Designing a small binder for a bacterial DUF2271 protein

How do you make a helical protein fit a surface that is partly greasy, partly charged and partly bare backbone? That is the problem posed by our target, a bacterial DUF2271 domain-containing protein. The site is mostly loops, with aromatic rings close to arginines, and any polar group we cover gives up its water. All structures and outcomes here are computed predictions, and real binding may differ.

Here is the target: MGKVEISFPFARQAGVASNQFAVWIEDKEGTLVKTLFVTDFTAQGGYHSRKEALAAWVQRSNPAGAPAGDIDEVSGATPPSGNLTYTWDCADQNGNPVSGGEYRFFVEGTLFWESNVLYSGTIAVGETQESPVTATAEYSSEDEKNKDMIGPVEAVYLP

And here is our 76-residue starting binder: SPDLRALIPRVAALLRERKVEEAYEAAKAFYEKHPDNPEGKKIYQQAMILLEQEYFEGPAERQEGRDIVLAELARQ

A model of the two together, with the target as the first chain:
């Protein structure tokens, strides 16, 4: 079974910053396949208090409706600054291998209150050769604060 | 605003005492009364993030956040 590695430099923003992010996979129709990581504030229901926190992940994953253990297994404290790598074993939330084909990967960060970044790209699963992809970024705001928290984001399929 | 001029030293005093929840509640009460005041909104947003840090960050991050907000309040 191949795997997808999603990697990016993460720079914890100093001072008054929440430093939240999530990493996940969708199929080509936009249906959640698997959350790989989400920081604890949002994972534990912080989106009830700060609706802008990881808004795309919350909308896509519906954490209030998720099975109780699924979010807990992939949530954690915000890591220290450094190059982070998250690995998808090409299985869905039930542990079943996905079919070969194209999938979308995402990294979302909450930069400051209403300002988010959403990295995304398309990765082909089931190839016999490595398939590297650089994600594109979409920002929700023109606010420049904390835009260096995440990125650039790279993904690679490893057969 | 006279209410904002009273809020600023109150939040600063609470943060120096590490009473982040009380600072948050004071900023929230001002924001609810004066939602169009941009300085009050900023203090409220900062206090909310400081409260989040109390639950999910370590001591160094918590202290750094408080110090930043204190410095900004002092620039009044």
């Amino acid at each position: 079974m191949g795997k997808v590695e999603i990697s990016f430099p993460f720079a914890r923003q100093a001072g008054v910053a929440s430093n939240q992010f999530a990493v996940w996979i969708e199929d080509k129709e936009g249906t959640l396949v698997k959350t790989l990581f989400v920081t604890d504030f949002t994972a534990q229901g912080g989106y009830h208090s700060r609706k802008e926190a990881l808004a795309a992940w919350v909308q896509r994953s519906n954490p209030a409706g998720a099975p109780a253990g699924d979010i807990d297994e992939v949530s954690g404290a915000t890591p220290p600054s450094g190059n982070l790598t998250y690995t998808w074993d090409c299985a869905d939330q039930n542990g079943n291998p996905v079919s070969g084909g194209e999938y979308r990967f995402f990294v979302e960060g909450t930069l400051f209150w209403e300002s988010n970044v959403l990295y995304s790209g398309t990765i082909a699963v089931g190839e016999t050769q490595e398939s590297p992809v650089t994600a594109t970024a979409e920002y929700s705001s023109e606010d420049e604060k904390n835009k260096d928290m995440i990125g650039p984001v790279e993904a690679v399929y490893l057969p | 605003s006279p209410d904002l001029r009273a809020l600023i030293p109150r939040v600063a005093a609470l943060l120096r005492e590490r009473k982040v929840e009380e600072a948050y509640e004071a900023a929230k009460a001002f924001y609810e009364k004066h939602p169009d005041n941009p300085e009050g909104k900023k203090i409220y947003q900062q206090a909310m993030i400081l409260l989040e840090q109390e639950y999910f960050e370590g001591p160094a991050e918590r202290q750094e956040g408080r110090d930043i907000v204190l410095a900004e309040l002092a620039r009044q």

The binder presents its third helix to the target's Val16, Phe41, Arg50 and Trp113, while its fourth helix lies against the target loop around Gly15. Edits always refer to binder residues.

Design 1. We begin with Gln53Met, which ranks higher than the start. The glutamine in helix 3 hydrogen-bonds to the backbone of target Gly15 and Ala17, whereas methionine only brushes that stretch. Binder Phe56 also gains contact with target Thr78. Perhaps those hydrogen bonds do not repay the cost of taking an amide out of water. We keep Met53.

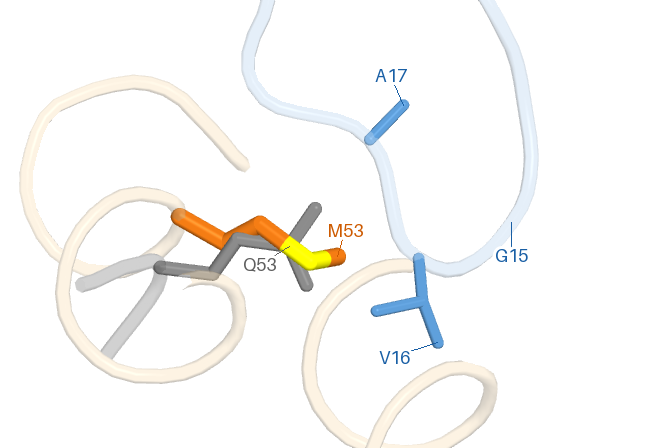
Gln53Met beside target Gly15, Val16 and Ala17, with the old side chain gray, the new one orange and the target's residues blue. Only one of the repeated predictions is pictured each time, with dashes for its possible hydrogen bonds; the description keeps to bonds found in a majority of the models.

Design 2. Gln46His ranks level with the best design so far. Either side chain just grazes target Val16 from helix 3, so little changes, and Gln46 stays.

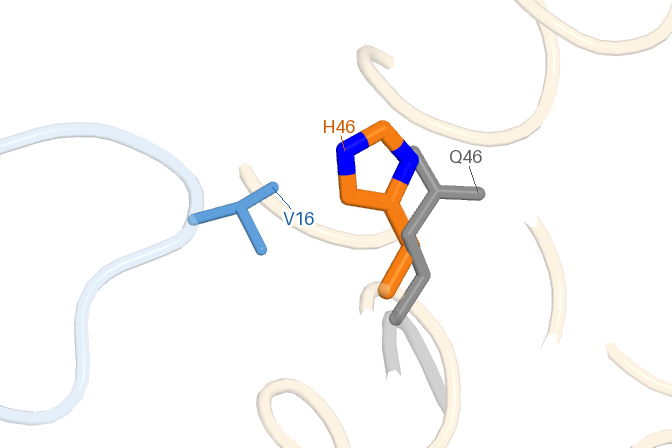
Gln46His near target Val16.

Design 3. Together, Glu52Val and Ile68Trp rank far lower, with no reliable placement on the target. Binder Glu52 normally hydrogen-bonds to target Ser18 and Gln20 and forms a salt bridge with Arg50; valine can do neither. Tryptophan, meanwhile, adds bulk where helix 4 meets target Gly15 and Val16. Either edit could be responsible.

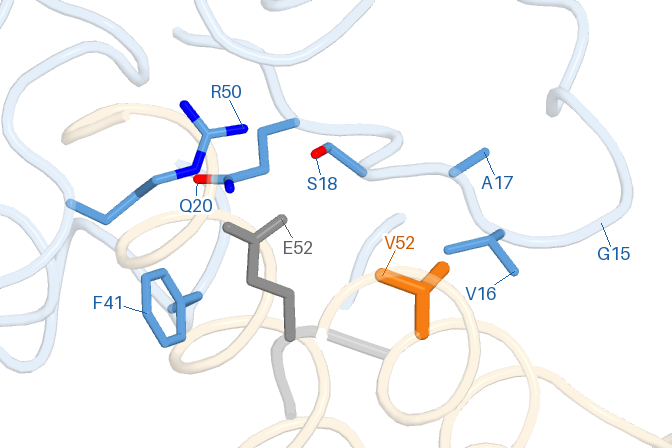
Glu52Val, overlaid on the earlier pose, with target Ser18, Gln20, Phe41 and Arg50.

Design 4. Gln45Glu with Ile68Glu ranks lower. Glu45 still lies against target Trp113, and Glu68 even adds a hydrogen bond to the target's Val16 backbone. But binder Tyr44 loses target Trp113, and binder Phe56 loses target Thr78. Placing charges against nonpolar surfaces may cost more than the new bond returns.

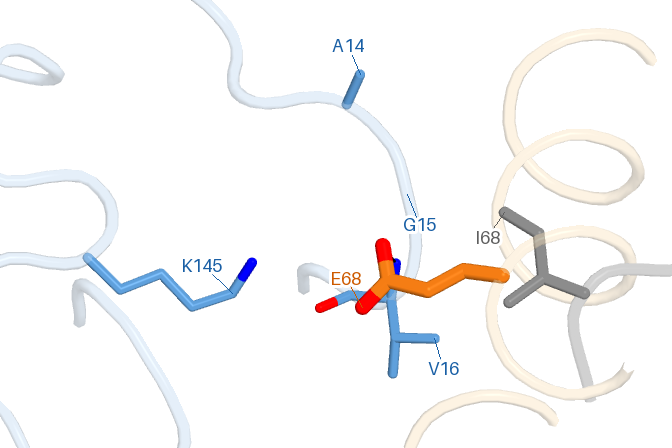
Ile68Glu near target Ala14, Gly15 and Val16.

Design 5. With Tyr55Ile, the design ranks lower. The tyrosine in helix 3 rests on target Phe41, while isoleucine finds no lasting contact. Next door, binder Phe56 trades target Ser18 and Thr78 for Asp40. This single edit suggests that the ring's reach and broad face matter.

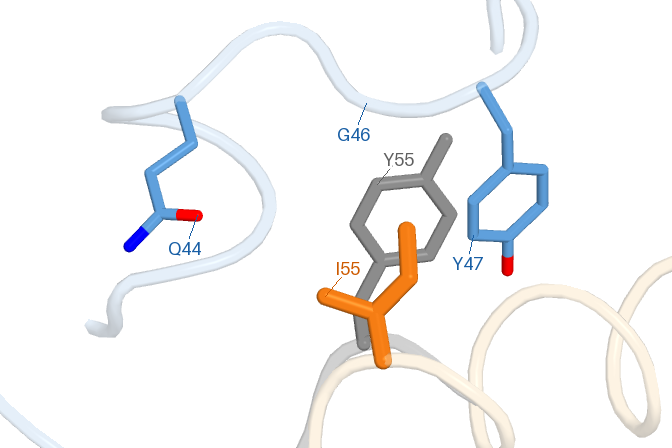
Tyr55Ile, with the old binder overlaid on the new pose, near target Gln44, Gly46 and Tyr47.

Design 6. Arg18His leaves the ranking essentially unchanged. Neither residue in this binder loop holds on to the target, and we retain Arg18.

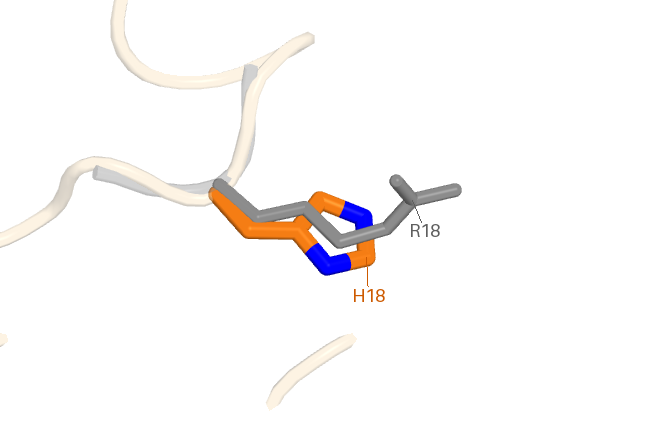
Arg18His, with no target residue near enough to draw.

Design 7. Next is Leu50Phe, which ranks far lower and leaves the binding pose uncertain. The leucine makes only a glancing contact with target Val16, too little to explain this. Possibly the larger ring disturbs how helix 3 fits against its surroundings.

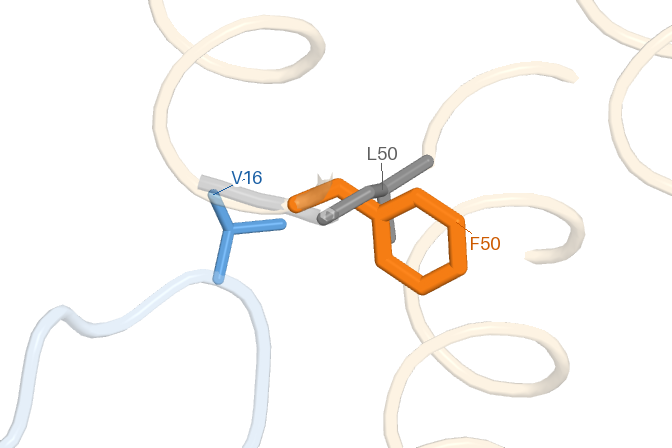
Leu50Phe near target Val16.

Design 8. The pair Tyr24Pro and Glu52Asp ranks lower. Aspartate keeps the salt bridge to target Arg50 but, being one carbon shorter, loses the hydrogen bonds to Ser18 and Gln20. Proline gives up a faint contact with target Ser49 and may distort helix 2. Charge alone may be insufficient at position 52, though the proline clouds that reading.

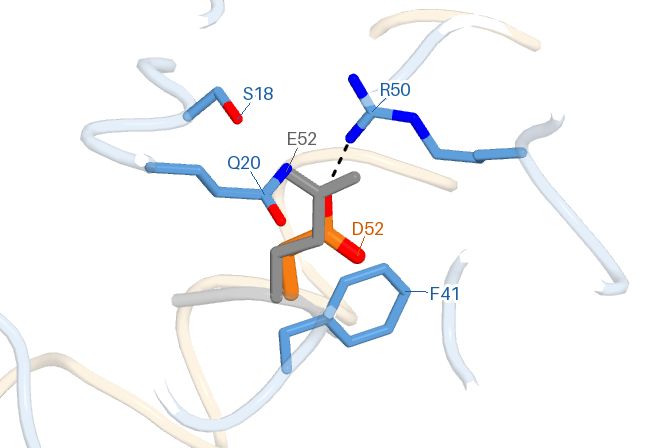
Glu52Asp with target Ser18, Gln20, Phe41 and Arg50.

Design 9. Tyr24His with Glu57Leu ranks far higher. His24 has no persistent target contact. In the binder loop after helix 3, leucine packs against target Arg12, replacing the glutamate's salt bridge, and binder Glu61 takes over the ionic pairing. Arginine has a hydrocarbon stem and a charged tip, so serving both plausibly helps, although neither edit is tested alone. We carry both forward.

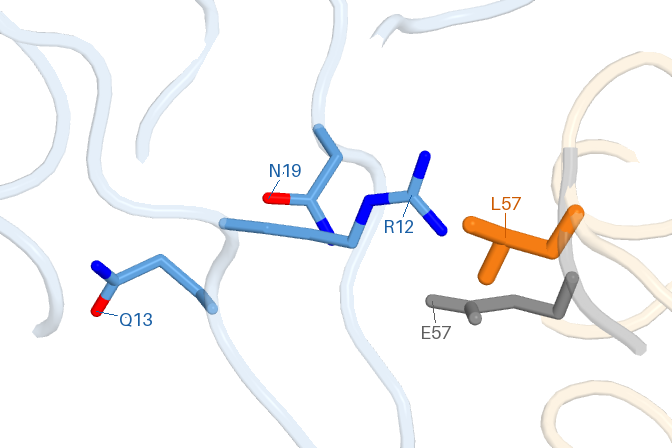
Glu57Leu beside target Arg12, Gln13 and Asn19.

Design 10. Combining Glu52Leu and Ile68Ser gives a design that ranks far lower, with no dependable pose. Leucine cannot supply the polar bonds to target Ser18, Gln20 and Arg50, and serine offers little to cover target Gly15 and Val16. These are the positions changed in design 3, and again we cannot separate them.

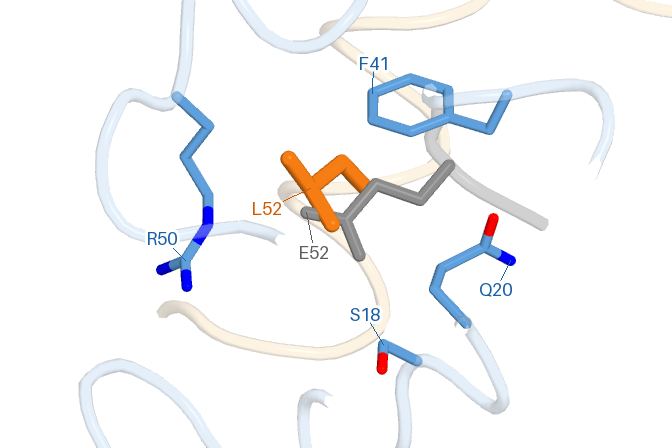
Glu52Leu with target Ser18, Gln20, Phe41 and Arg50.

Design 11. Leu51Ser plus Glu64Phe ranks far lower, and the complex cannot be placed with confidence. The original residues only skim target Phe41 and Gly15, respectively, so their contacts explain little. Serine might weaken helix 3, or phenylalanine might crowd the target loop.

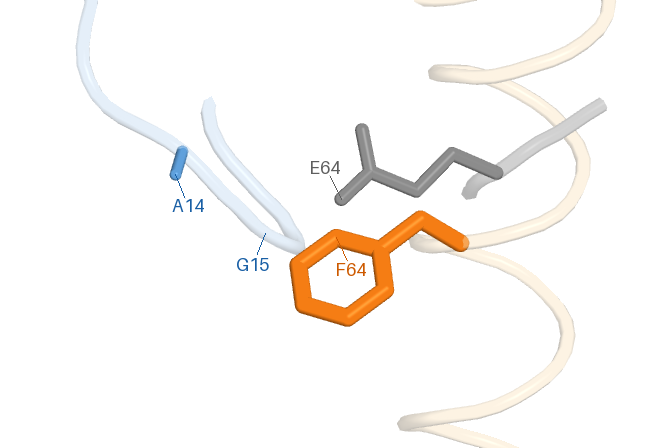
Glu64Phe near target Ala14 and Gly15.

Design 12. For Gln45Asn with Leu57Lys, the result ranks far lower, without a trustworthy pose. Asparagine shortens the side chain lying on target Trp113, and lysine brings positive charge to where leucine meets target Arg12. Repulsion is a reasonable guess, but either edit may contribute.

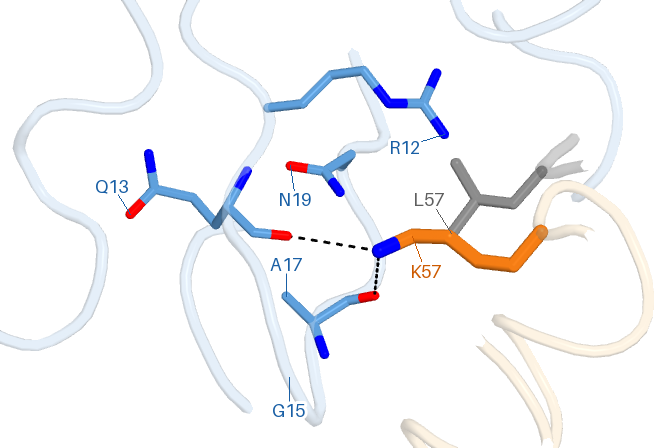
Leu57Lys near target Arg12, Gln13 and Asn19.

Design 13. Phe56Met and Glu61Lys rank about even with the best design so far. At the end of helix 3, phenylalanine touches target Ser18, Asn19, Ala77 and Thr78. Methionine instead reaches Ser18, Gln20, Thr39 and Phe41, and its backbone hydrogen-bonds to that of Thr78. Lys61 loses the salt bridge to target Arg12. Gains and losses may cancel, and we adopt neither edit.

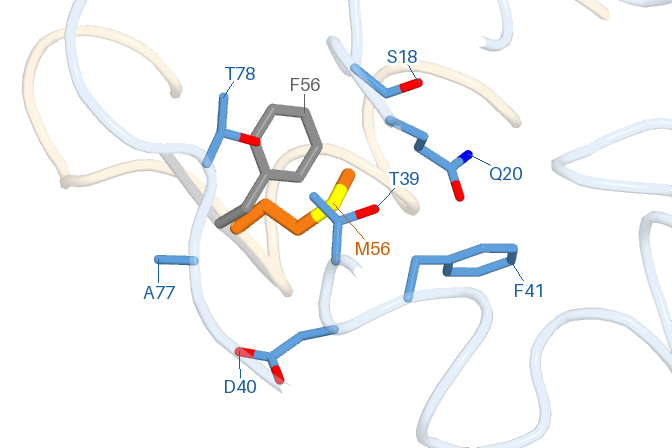
Phe56Met among target Ser18, Gln20, Thr39, Phe41 and Thr78.

Design 14. Gln46His, now with Phe56Asp, ranks far higher. Histidine settles against target Val16. Asp56 hydrogen-bonds to the backbone of target Asp40 and Phe41, and its own backbone bonds to that of Thr78. A carboxylate suits exposed backbone NH groups, which may outweigh the like charge of nearby target Asp40. Since His46 alone is neutral in design 2, aspartate is the likelier contributor, though the background has changed. Both edits stay.

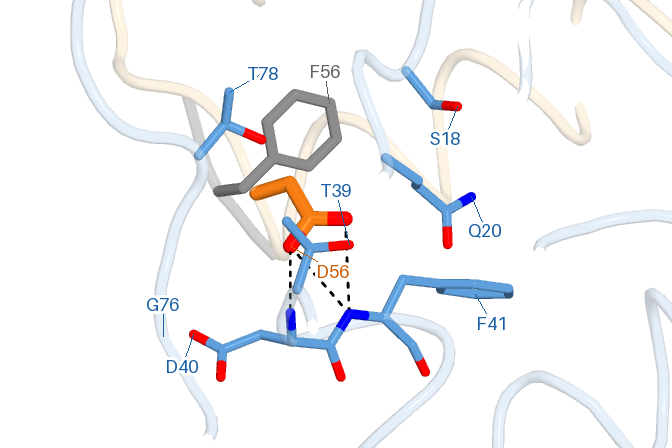
Phe56Asp near target Thr39, Asp40, Phe41 and Thr78.

Design 15. Met48Gln with Leu57Met ranks much the same as the best design so far. From helix 3, Gln48 keeps contact with target Arg50 and Trp113 but loses Phe41. Leu57 now rests on target Thr78, and methionine extends that contact to Arg12, Ser18 and Asn19. The wider reach brings no net gain in this pairing, so we keep Met48 and Leu57.

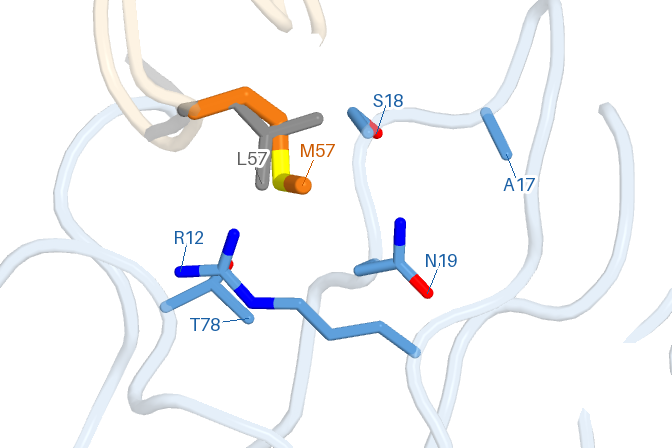
Leu57Met among target Arg12, Ser18, Asn19 and Thr78.

Design 16. Leu57Pro ranks lower. Proline touches target Ala77 in place of Thr78. Binder Asp56 gains a salt bridge to target Arg12 but loses its hydrogen bonds to the backbone of Asp40 and Phe41. The rigid proline probably redirects its neighbour, which supports the value of those bonds.

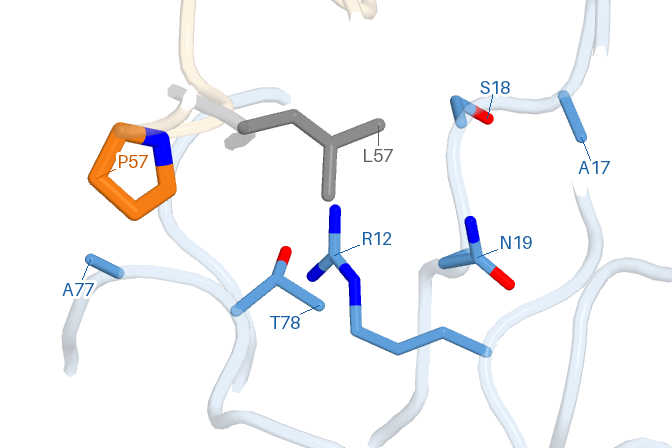
Leu57Pro near target Arg12, Ala77 and Thr78.

The best overall is design 14, which carries Tyr24His, Gln46His, Gln53Met, Phe56Asp and Glu57Leu. It ranks far higher than the start, and its interface is predicted with confidence.

Its sequence is: SPDLRALIPRVAALLRERKVEEAHEAAKAFYEKHPDNPEGKKIYQHAMILLEMEYDLGPAERQEGRDIVLAELARQ

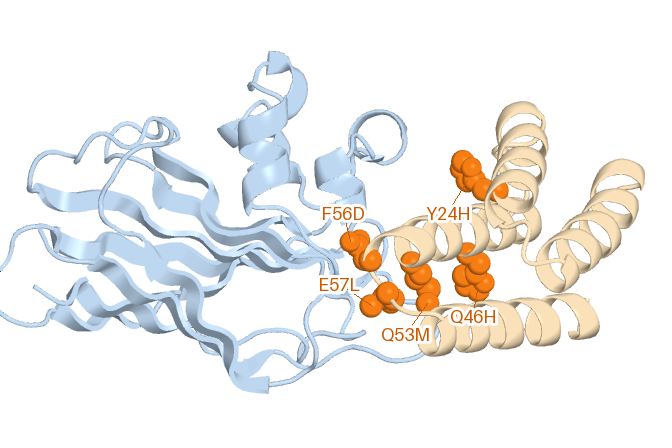
The final complex, with the target pale blue, the binder pale orange and side chains that differ from the start as orange spheres.

So what does this target want? The predictions favor a helix that covers its nonpolar patches: binder Tyr44, Gln45, Met48 and Ile49 against target Trp113, and binder His46, Ile49, Met53 and Ile68 around target Val16. They also favor an aromatic ring at binder position 55, against target Phe41.

Within that packing, they favor well-placed acids. Binder Glu52 is long enough to link target Ser18, Gln20 and Arg50, binder Asp56 meets the backbone of target Asp40 and Phe41, and binder Glu61 pairs with target Arg12, though that pairing may be dispensable. Position 57 appears to suit a flexible, nonpolar residue such as leucine or methionine.

On single-edit evidence, the predictions argue against phenylalanine at 50, isoleucine at 55 and proline at 57. Paired edits add more tentative warnings against replacing Glu52, Gln45 or Ile68, placing lysine at 57, and combining serine at 51 with phenylalanine at 64.